Student: The target is a family 1 glycosyl transferase from Bacillaceae.

Target sequence: MKKIMYILNYPGDGGTEKYVLNLISALGKDRCVFVYSENGPFLDKFKELGLPSYQVTMNGPFDLKAAMEIKKICQQEGVHYIHAQFLRENYIALLATLLGAKVKVVWTYHVNVPMPALFKVLNRSMIRLNHRVISVANFIKTELLQKGIPEDKITVIYNGISEPKVDHSKRVYSNEKMISVVGRLSEEKGHKFLFQSLAKLKNNHPHLKWRLNIVGDGPLKEELKLLAAKLNLLSNINFQGFVNNMDTVYINSDLIVLPSENEAFPFVAIEALAYEKPVISTNVGGLPEIIRHNETGLLVPYGDENTMADSILRVLEDEEFAKKIANSGKDFFLKNLTFDKMLNQTLAIYNLENEDNK

Starting minibinder: DDPDNIRLFIVQVGQYYVFVFVDYDLDEVTVVVYDDDSGDFTEHDVSKDDVDFEINPDEGLSVKVRLEDGEYVVDAEFDGKEAEKRLPA

This is the structural model for those sequences.
């Protein structure tokens, strides 16, 4: 039986951790080993799966002590593949192979963050030791090429989620349209841009009945409350905070907005399509690969407050259009963005269909 | 089996990390010298046919790459300290 080791330095509460958790759950505890360095919000979720789990201190990408520990765990557990999510862990795994670990190394690149120039140079040679680099979007593949990663090592596999079981009896009907924005309250998620757009909407269409539900928490919370007050938006805005069960958020939303300045391939966009909700997003990063403008949602340039306001108005006032793009978005999700599709493509990277009898 | 053949050396001397890649597919030797104090680095590409070479990428720092008895040998010296690593060709 081929075993896969998943390594996460810090098992946080984000899209990367959901990706790994979903893969382990589908493969089963008998096929997986989990390695982490620090405690994090999702650590208990990984341990509840009952798979072999190891804590390994990882002080940097060249940590030879960590690489030796990874090699020993691979030998002890019969690991055939190491699957890393970040540069540090990928480099440690590659070092383990240079120290003699008989494993193939896979790296999924989830986020587009600056990479130090040293690693752009080192990648030209080091990543040739990788079996595969998974890019979560075509946008990300373009970024990886600029970071020195060889094109023949890159395979694009979109993130996917299971089709939600929508319980329509939980929907709460209102005479106000509900707009939801989901994410950390931080600069890159674009809440200020959305507030300024909504101020224009309110000023130009004062009889339109709508509310904004802000789901998430973060360092800008108080600043956003002050801005909302300045823009006369407090009566329209609910700061809901962190929500464990997102089903009710999506079910009760008439529109999902992603006003981000920077995204790779966000799960929130995929989820909005899966719940058959109209989506407006900025035209950044991998978002145009999830949302087809005027077909499965609306794309707006970041910072274009007038176009954002006009797009919101269109969705809230034109029920036929809103239903059309929501339905097309759900169809696109079912064809392209399901967990089963992502899983099957990932299994092909592990070559499991050819070697599962061992 | 027909694997891509790369030999990687990581050698540390003083504040410097010296990476040497011997790439049999590209027929090149790449030396990257990283100064952990400044965060600066240098890169040198040399044909494998030109192996037995020395570079002086920073004041007081020398890096030698040679082929000796079927092994690649990397020597780095800084401020009188020396580090060496050998791998089969």
């Amino acid at each position: 039986m081929k075993k896969i080791m998943y390594i996460l330095n810090y098992p946080g509460d984000g899209g990367t951790e959901k990706y790994v958790l979903n893969l382990i759950s589908a493969l089963g505890k008998d096929r997986c080993v989990f390695v982490y360095s620090e405690n994090g919000p999702f650590l208990d979720k990984f341990k509840e799966l009952g798979l072999p789990s190891y804590q390994v201190t990882m002080n940097g990408p060249f940590d030879l002590k960590a690489a030796m520990e990874i090699k020993k765990i691979c030998q002890q557990e019969g690991v055939h593949y190491i699957h890393a999510q970040f540069l540090r862990e990928n480099y440690i795994a590659l070092l383990a192979t240079l120290l003699g670990a008989k494993v193939k190394v896979v790296w999924t690149y989830h986020v587009n963050v600056p990479m130090p120039a040293l690693f752009k140079v080192l990648n030209r040679s080091m990543i040739r030791l990788n079996h595969r680099v998974i890019s979560v979007a075509n946008f990300i593949k373009t970024e990886l090429l600029q970071k020195g990663i060889p094109e023949d090592k890159i395979t694009v596999i979109y993130n996917g989620i299971s089709e939600p079981k929508v319980d329509h009896s939980k929907r709460v009907y209102s005479n106000e349209k509900m707009i939801s924005v989901v994410g950390r309250l931080s600069e890159e998620k674009g809440h200020k841009f959305l507030f300024q757009s909504l101020a224009k909407l309110k000023n130009n269409h004062p009889h339109l009945k709508w509310r904004l539900n802000i789901v998430g928490d973060g360092p800008l919370k108080e600043e956003l409350k002050l801005l909302a007050a300045k823009l006369n938006l407090l009566s329209n805005i609910n700061f809901q905070g962190f929500v464990n069960n997102m089903d009710t958020v999506y079910i009760n939303s008439d529109l999902i907005v992603l006003p981000s300045e920077n995204e790779a391939f966000p799960f929130v966009a995929i989820e909005a399509l899966a719940y058959e909700k109209p989506v407006i997003s900025t035209n950044v990063g991998g978002l145009p690969e999830i949302i087809r403008h005027n077909e499965t949602g609306l794309l707006v340039p970041y910072g274009d407050e007038n176009t954002m306001a006009d797009s919101i108005l269109r969705v809230l006032e034109d029920e036929e259009f809103a239903k059309k793009i929501a339905n097309s978005g759900k169809d696109f999700f079912l064809k392209n963005l399901t967990f089963d599709k992502m899983l099957n493509q990932t299994l092909a990277i592990y070559n499991l269909e050819n070697e599962d009898n061992k | 089996d027909d694997p891509d053949n790369i030999r990687l050396f990581i050698v540390q001397v003083g504040q410097y990390y010296v990476f040497v890649f011997v790439d049999y597919d590209l027929d090149e030797v790449t030396v990257v010298v990283y100064d952990d104090d400044s965060g600066d680095f240098t890169e040198h590409d040399v044909s494998k046919d030109d192996v037995d070479f020395e570079i002086n990428p920073d004041e007081g720092l020398s890096v030698k790459v040679r082929l000796e008895d079927g092994e690649y040998v990397v020597d780095a010296e800084f401020d009188g300290k020396e580090a060496e690593k050998r791998l089969p060709a």

All structures and outcomes here are computed, and none has been tested experimentally.

How is the binder mutant D1S/F21H predicted to fare against the starting design?

Tutor: It fares better and becomes the baseline. Binder D1 has no steady contact, whereas S1 rests against target R128 and hydrogen-bonds with D152 and K153. Binder F21, on the second strand, touches target L122, S125 and M126, but H21 keeps only S125. The new terminal bonds may outweigh that loss, though neither substitution is isolated.

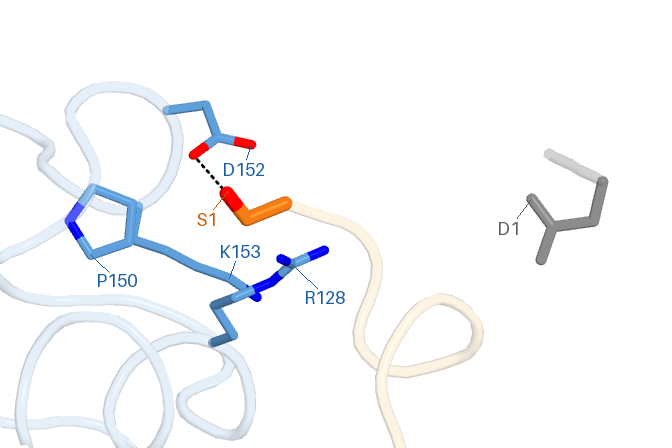
D1S near target R128, D152 and K153, with the old binder laid onto the new pose, the old side chain gray, the new orange and target residues blue. Only one of the repeated predictions is pictured each time, with dashes for its possible hydrogen bonds; some don't hold up in repeat predictions, and the text doesn't count them.

Student: Is S1E/D25N predicted to be beneficial, detrimental or neutral?

Tutor: Detrimental, and the mutant has no reliable placement. Glutamate puts a negative charge where S1 bonds with target D152, while asparagine removes the charge that pairs binder loop residue D25 with target R128. Either could hurt.

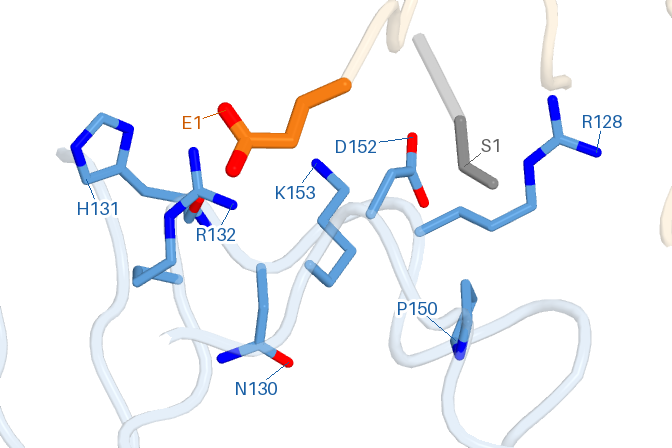
S1E laid onto the baseline pose, near target R128, D152 and K153.

Student: Does F19R raise predicted binding?

Tutor: It doesn't; it lowers it sharply, leaving the binding mode uncertain. F19, on the binder's second strand, lies against target F62 and L122. A charged arginine is probably a poor partner for those hydrophobic side chains.

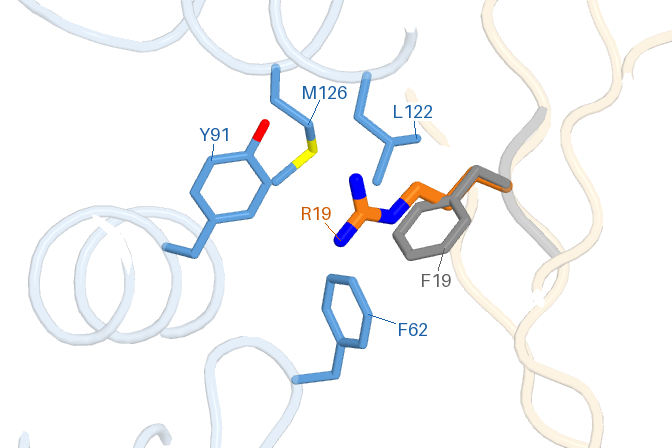
F19R laid onto the baseline pose, near target F62, L122 and M126.

Student: After I6L/I10V, does modelled binding go down?

Tutor: Yes, it goes down. Both sit on the binder's first strand. Position 6 keeps target R128 but trades L129 for S125. I10 nestles against target L95, L98 and M126, whereas the shorter valine only grazes the leucines. Binder S1 also loses its backbone bond to target K153. Thinner hydrophobic packing is a plausible cause.

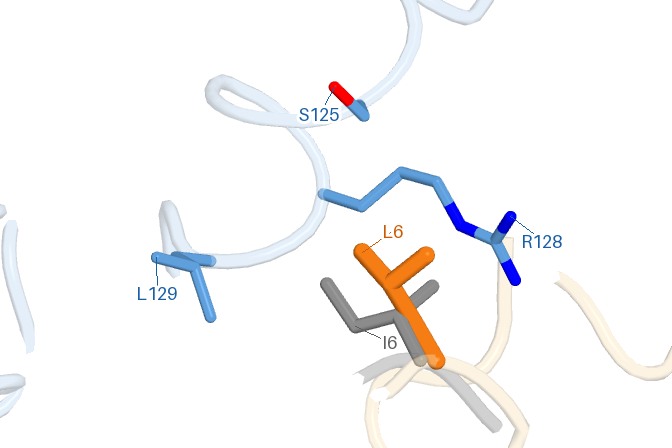
I6L beside target S125, R128 and L129.

Student: Would P3D/L87K be expected to bind less well than the baseline?

Tutor: Yes, far less well, with no dependable pose. Binder loop residue P3 only brushes target R128, L129 and K153, and L87, on the eighth strand, has no steady contact. Those contacts don't explain the drop.

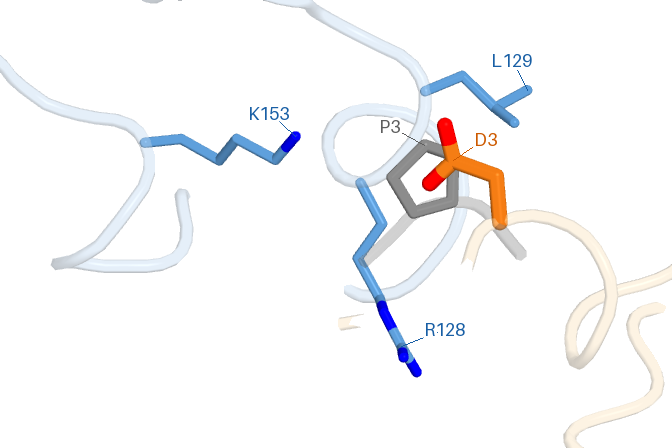
P3D near target R128, L129 and K153.

Student: How does F19Y/D25R/Y34P/F41L fare in the predictions?

Tutor: Far worse, with no convincing placement. Binder F19 and Y34 cover target F62, L118 and L122, and F41 covers A117, L118 and V121. The mutant alters all three rings, puts proline in a strand, and swaps D25's salt bridge to target R128 for a like charge. The blame cannot be apportioned.

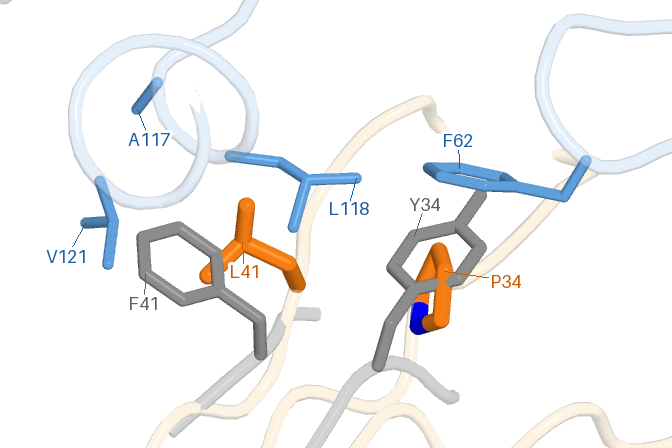
F41L and Y34P near target F62, A117, L118 and V121.

Student: Which predicted label fits P3D/I6L/L8A/K85Q: beneficial, detrimental or neutral?

Tutor: Beneficial, by a large margin, so this is the new baseline. Unlike the lightly touching proline, D3 forms a salt bridge with target R128. L6 again trades target L129 for S125. On the same strand, L8's packing against target L98 and M126 shrinks to A8's light contact with L98 and L129. Q85, on the eighth strand, skims target L98, where lysine made no steady contact.

Binder I10 also gains target L64, while S1 loses its backbone bonds to D152 and K153. The salt bridge and a closer fit around alanine may help, but no substitution earns the credit alone. P3D and I6L each appeared in a losing mutant, so their partners seem to matter.

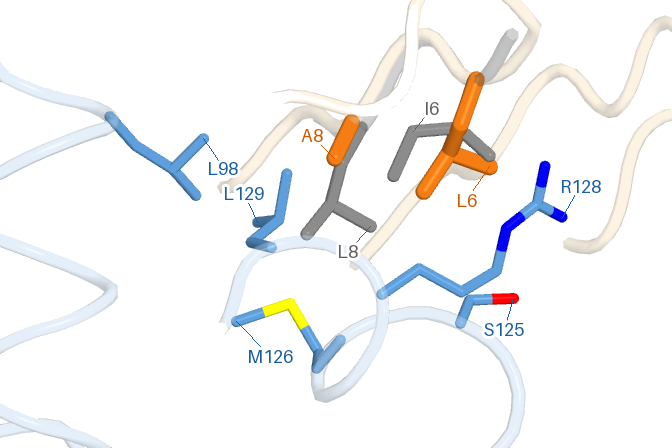
I6L and L8A near target L98, S125, M126, R128 and L129.

Student: Does N5D/V32M raise computed binding?

Tutor: It doesn't; it lowers it greatly, and the pose becomes uncertain. Binder loop residue N5 just reaches target R128, while V32, on the third strand, meets target L122. Methionine might crowd that spot, but the loop change could also be responsible.

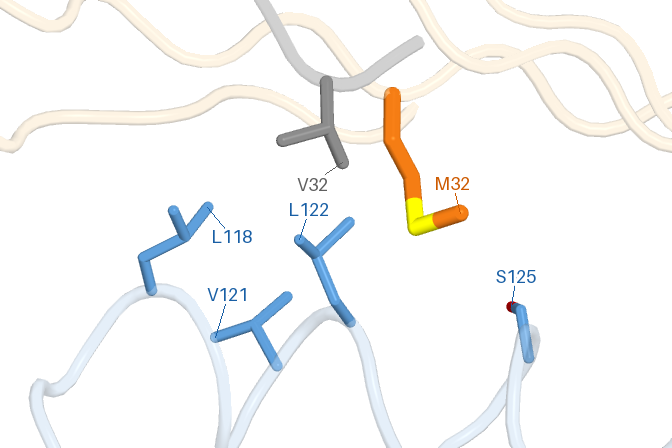
V32M near target L118, V121, L122 and S125.

Student: With V29D, does predicted binding fall?

Tutor: Yes, steeply, although neither residue at this third-strand position steadily touches the target. Binder A8 gains packing with target L129, but D25 loses its salt bridge to R128, D3 its packing there, and L6 its contact with S125. The new charge may disturb the binder's own structure.

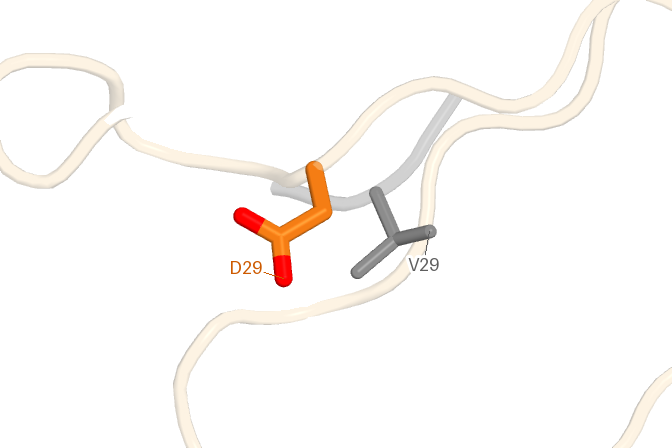
V29D, with no target residue close enough to draw.

Student: Would N5Y be expected to bind less well?

Tutor: Yes, much less well. Tyrosine lies against target R128, which asparagine only grazes, but binder D3 and D25 both lose their salt bridges to that arginine. The ring seems to gain its contact at the expense of more valuable ones.

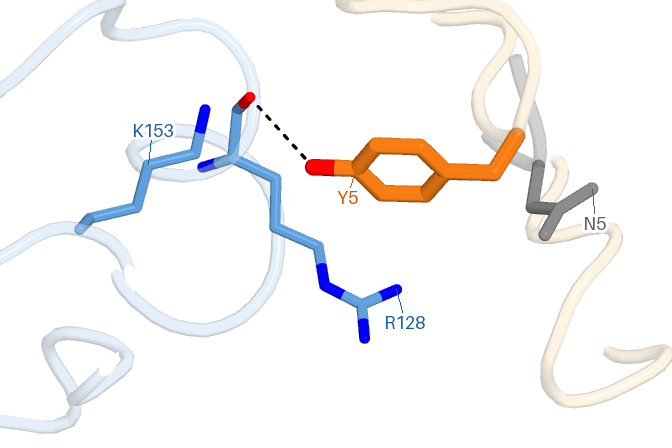
N5Y near target R128 and K153.

Student: How is H21F predicted to fare?

Tutor: It fares better and is carried forward. H21 here touches target S125 and M126 and hydrogen-bonds to S125. Phenylalanine gives up that bond but adds L122, suggesting that hydrophobic coverage matters more. This also hints that D1S drove the gain in D1S/F21H, though the background differs.

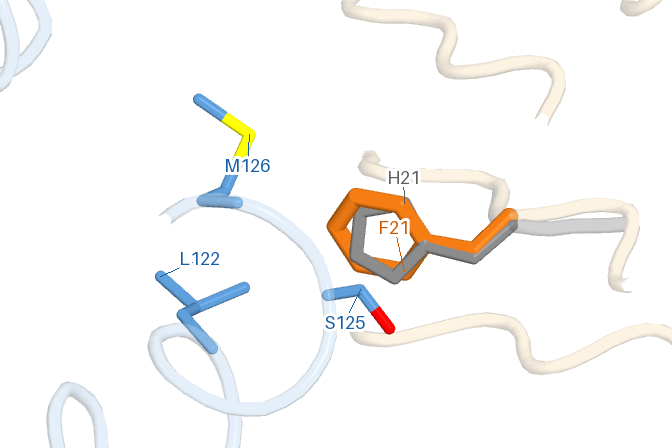
H21F beside target L122, S125 and M126.

Student: Is the computed effect of D2P beneficial, detrimental or neutral?

Tutor: Neutral, so the baseline stays. In the binder's opening loop, D2 has no steady contact and proline reaches target L129, which apparently adds little.

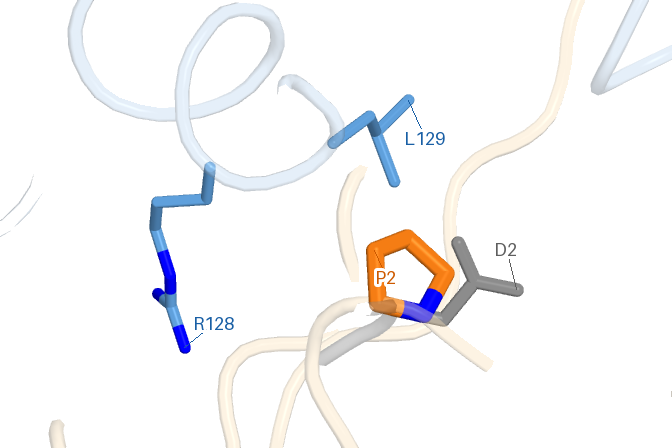
D2P near target R128 and L129.

Student: Does D2V/D3E/I10W/Q12Y raise predicted binding?

Tutor: It doesn't; it lowers it sharply, leaving no trustworthy pose. Binder I10 fits against target L64, L95 and L98, and nearby Q12 brushes L64, so large rings could crowd this patch. D2 has no steady contact to lose, but lengthening D3 could upset its salt bridge with target R128. These effects cannot be separated.

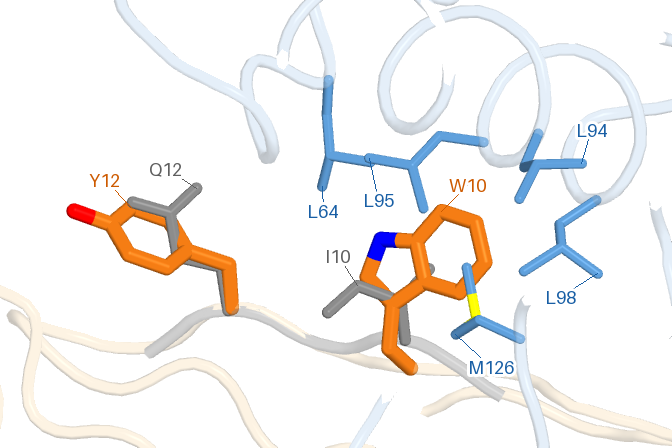
I10W and Q12Y laid onto the baseline pose, near target L64, L95 and L98.

Student: After S1Q/Y17Q/F21H/F41E, does modelled binding go down?

Tutor: Yes, a long way, with no reliable placement. Binder S1 has no steady contact by now. However, Y17 covers target F62, F21 covers L122, S125 and M126, and F41 covers A117, L118 and V121. More polar replacements probably suit this greasy surface poorly.

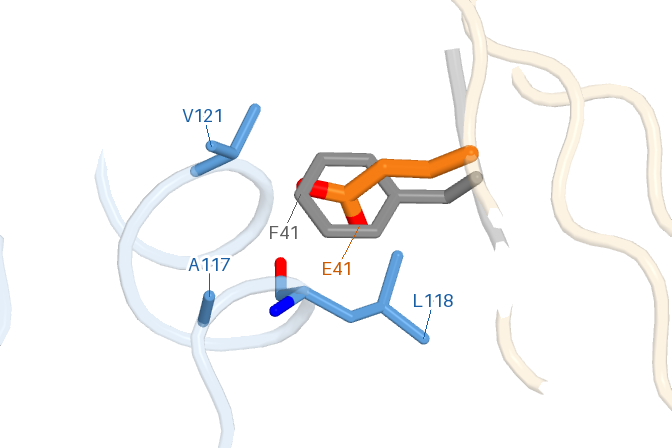
F41E laid onto the baseline pose, near target A117, L118 and V121.

Student: Would F19L/F41I be expected to bind less well?

Tutor: Yes, far less well, and its pose is uncertain. Binder F19 spans target F62, L122 and M126, while F41, on the fourth strand, spans A117, L118 and V121. Both replacements remain hydrophobic, so at least one position appears to need a ring's size or shape.

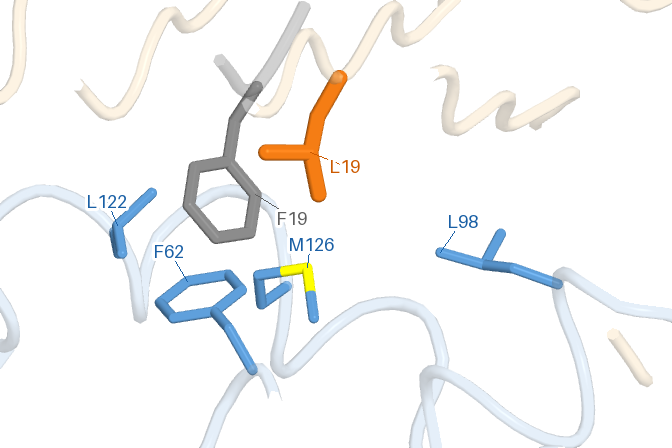
F19L near target F62, L98, L122 and M126.

Student: How does V29I fare in the predictions?

Tutor: About equally, so it is not kept. Position 29 still has no steady target contact, though binder N5 gains a backbone hydrogen bond to target R128. Tolerating isoleucine but not aspartate suggests a hydrophobic role within the binder.

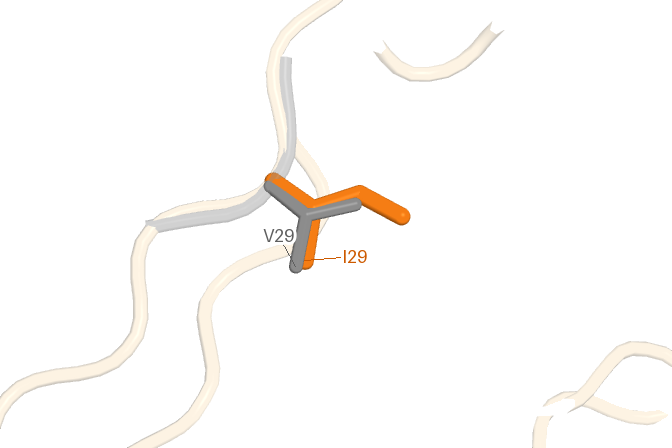
V29I, with no target residue near enough to show.

Student: Which design is best overall, and what does this target want?

Tutor: The best carries D1S/P3D/I6L/L8A/K85Q, with F21 restored. It has a confidently modelled interface and is predicted to bind far better than the start.

Final sequence: SDDDNLRAFIVQVGQYYVFVFVDYDLDEVTVVVYDDDSGDFTEHDVSKDDVDFEINPDEGLSVKVRLEDGEYVVDAEFDGKEAEQRLPA

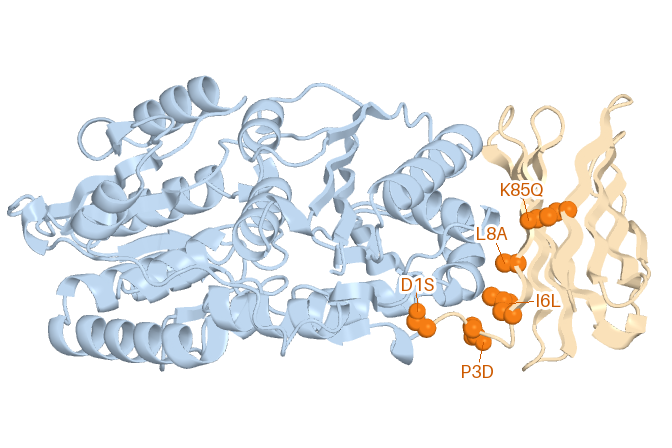
The final complex, with the target pale blue, the binder pale orange and side chains that differ from the start as orange spheres.

The predictions favor a hydrophobic sheet laid across the target's helices and loop residue F62. Binder aromatics Y17, F19, F21, Y34 and F41, helped by V32, cover target F62 and the stretch from A117 to M126, with the clearest evidence for F19 and F21. Binder I10 meets target L64, L95 and L98, beside a small A8, though neither choice is tested alone. Acidic D3, D23 and D25 pair with target R128, and L6 rests against it.

The predictions disfavor polar or smaller replacements for the rings, bulk at position 5 that disrupts the salt bridges, and an acidic residue at position 29, even though it lies away from the target.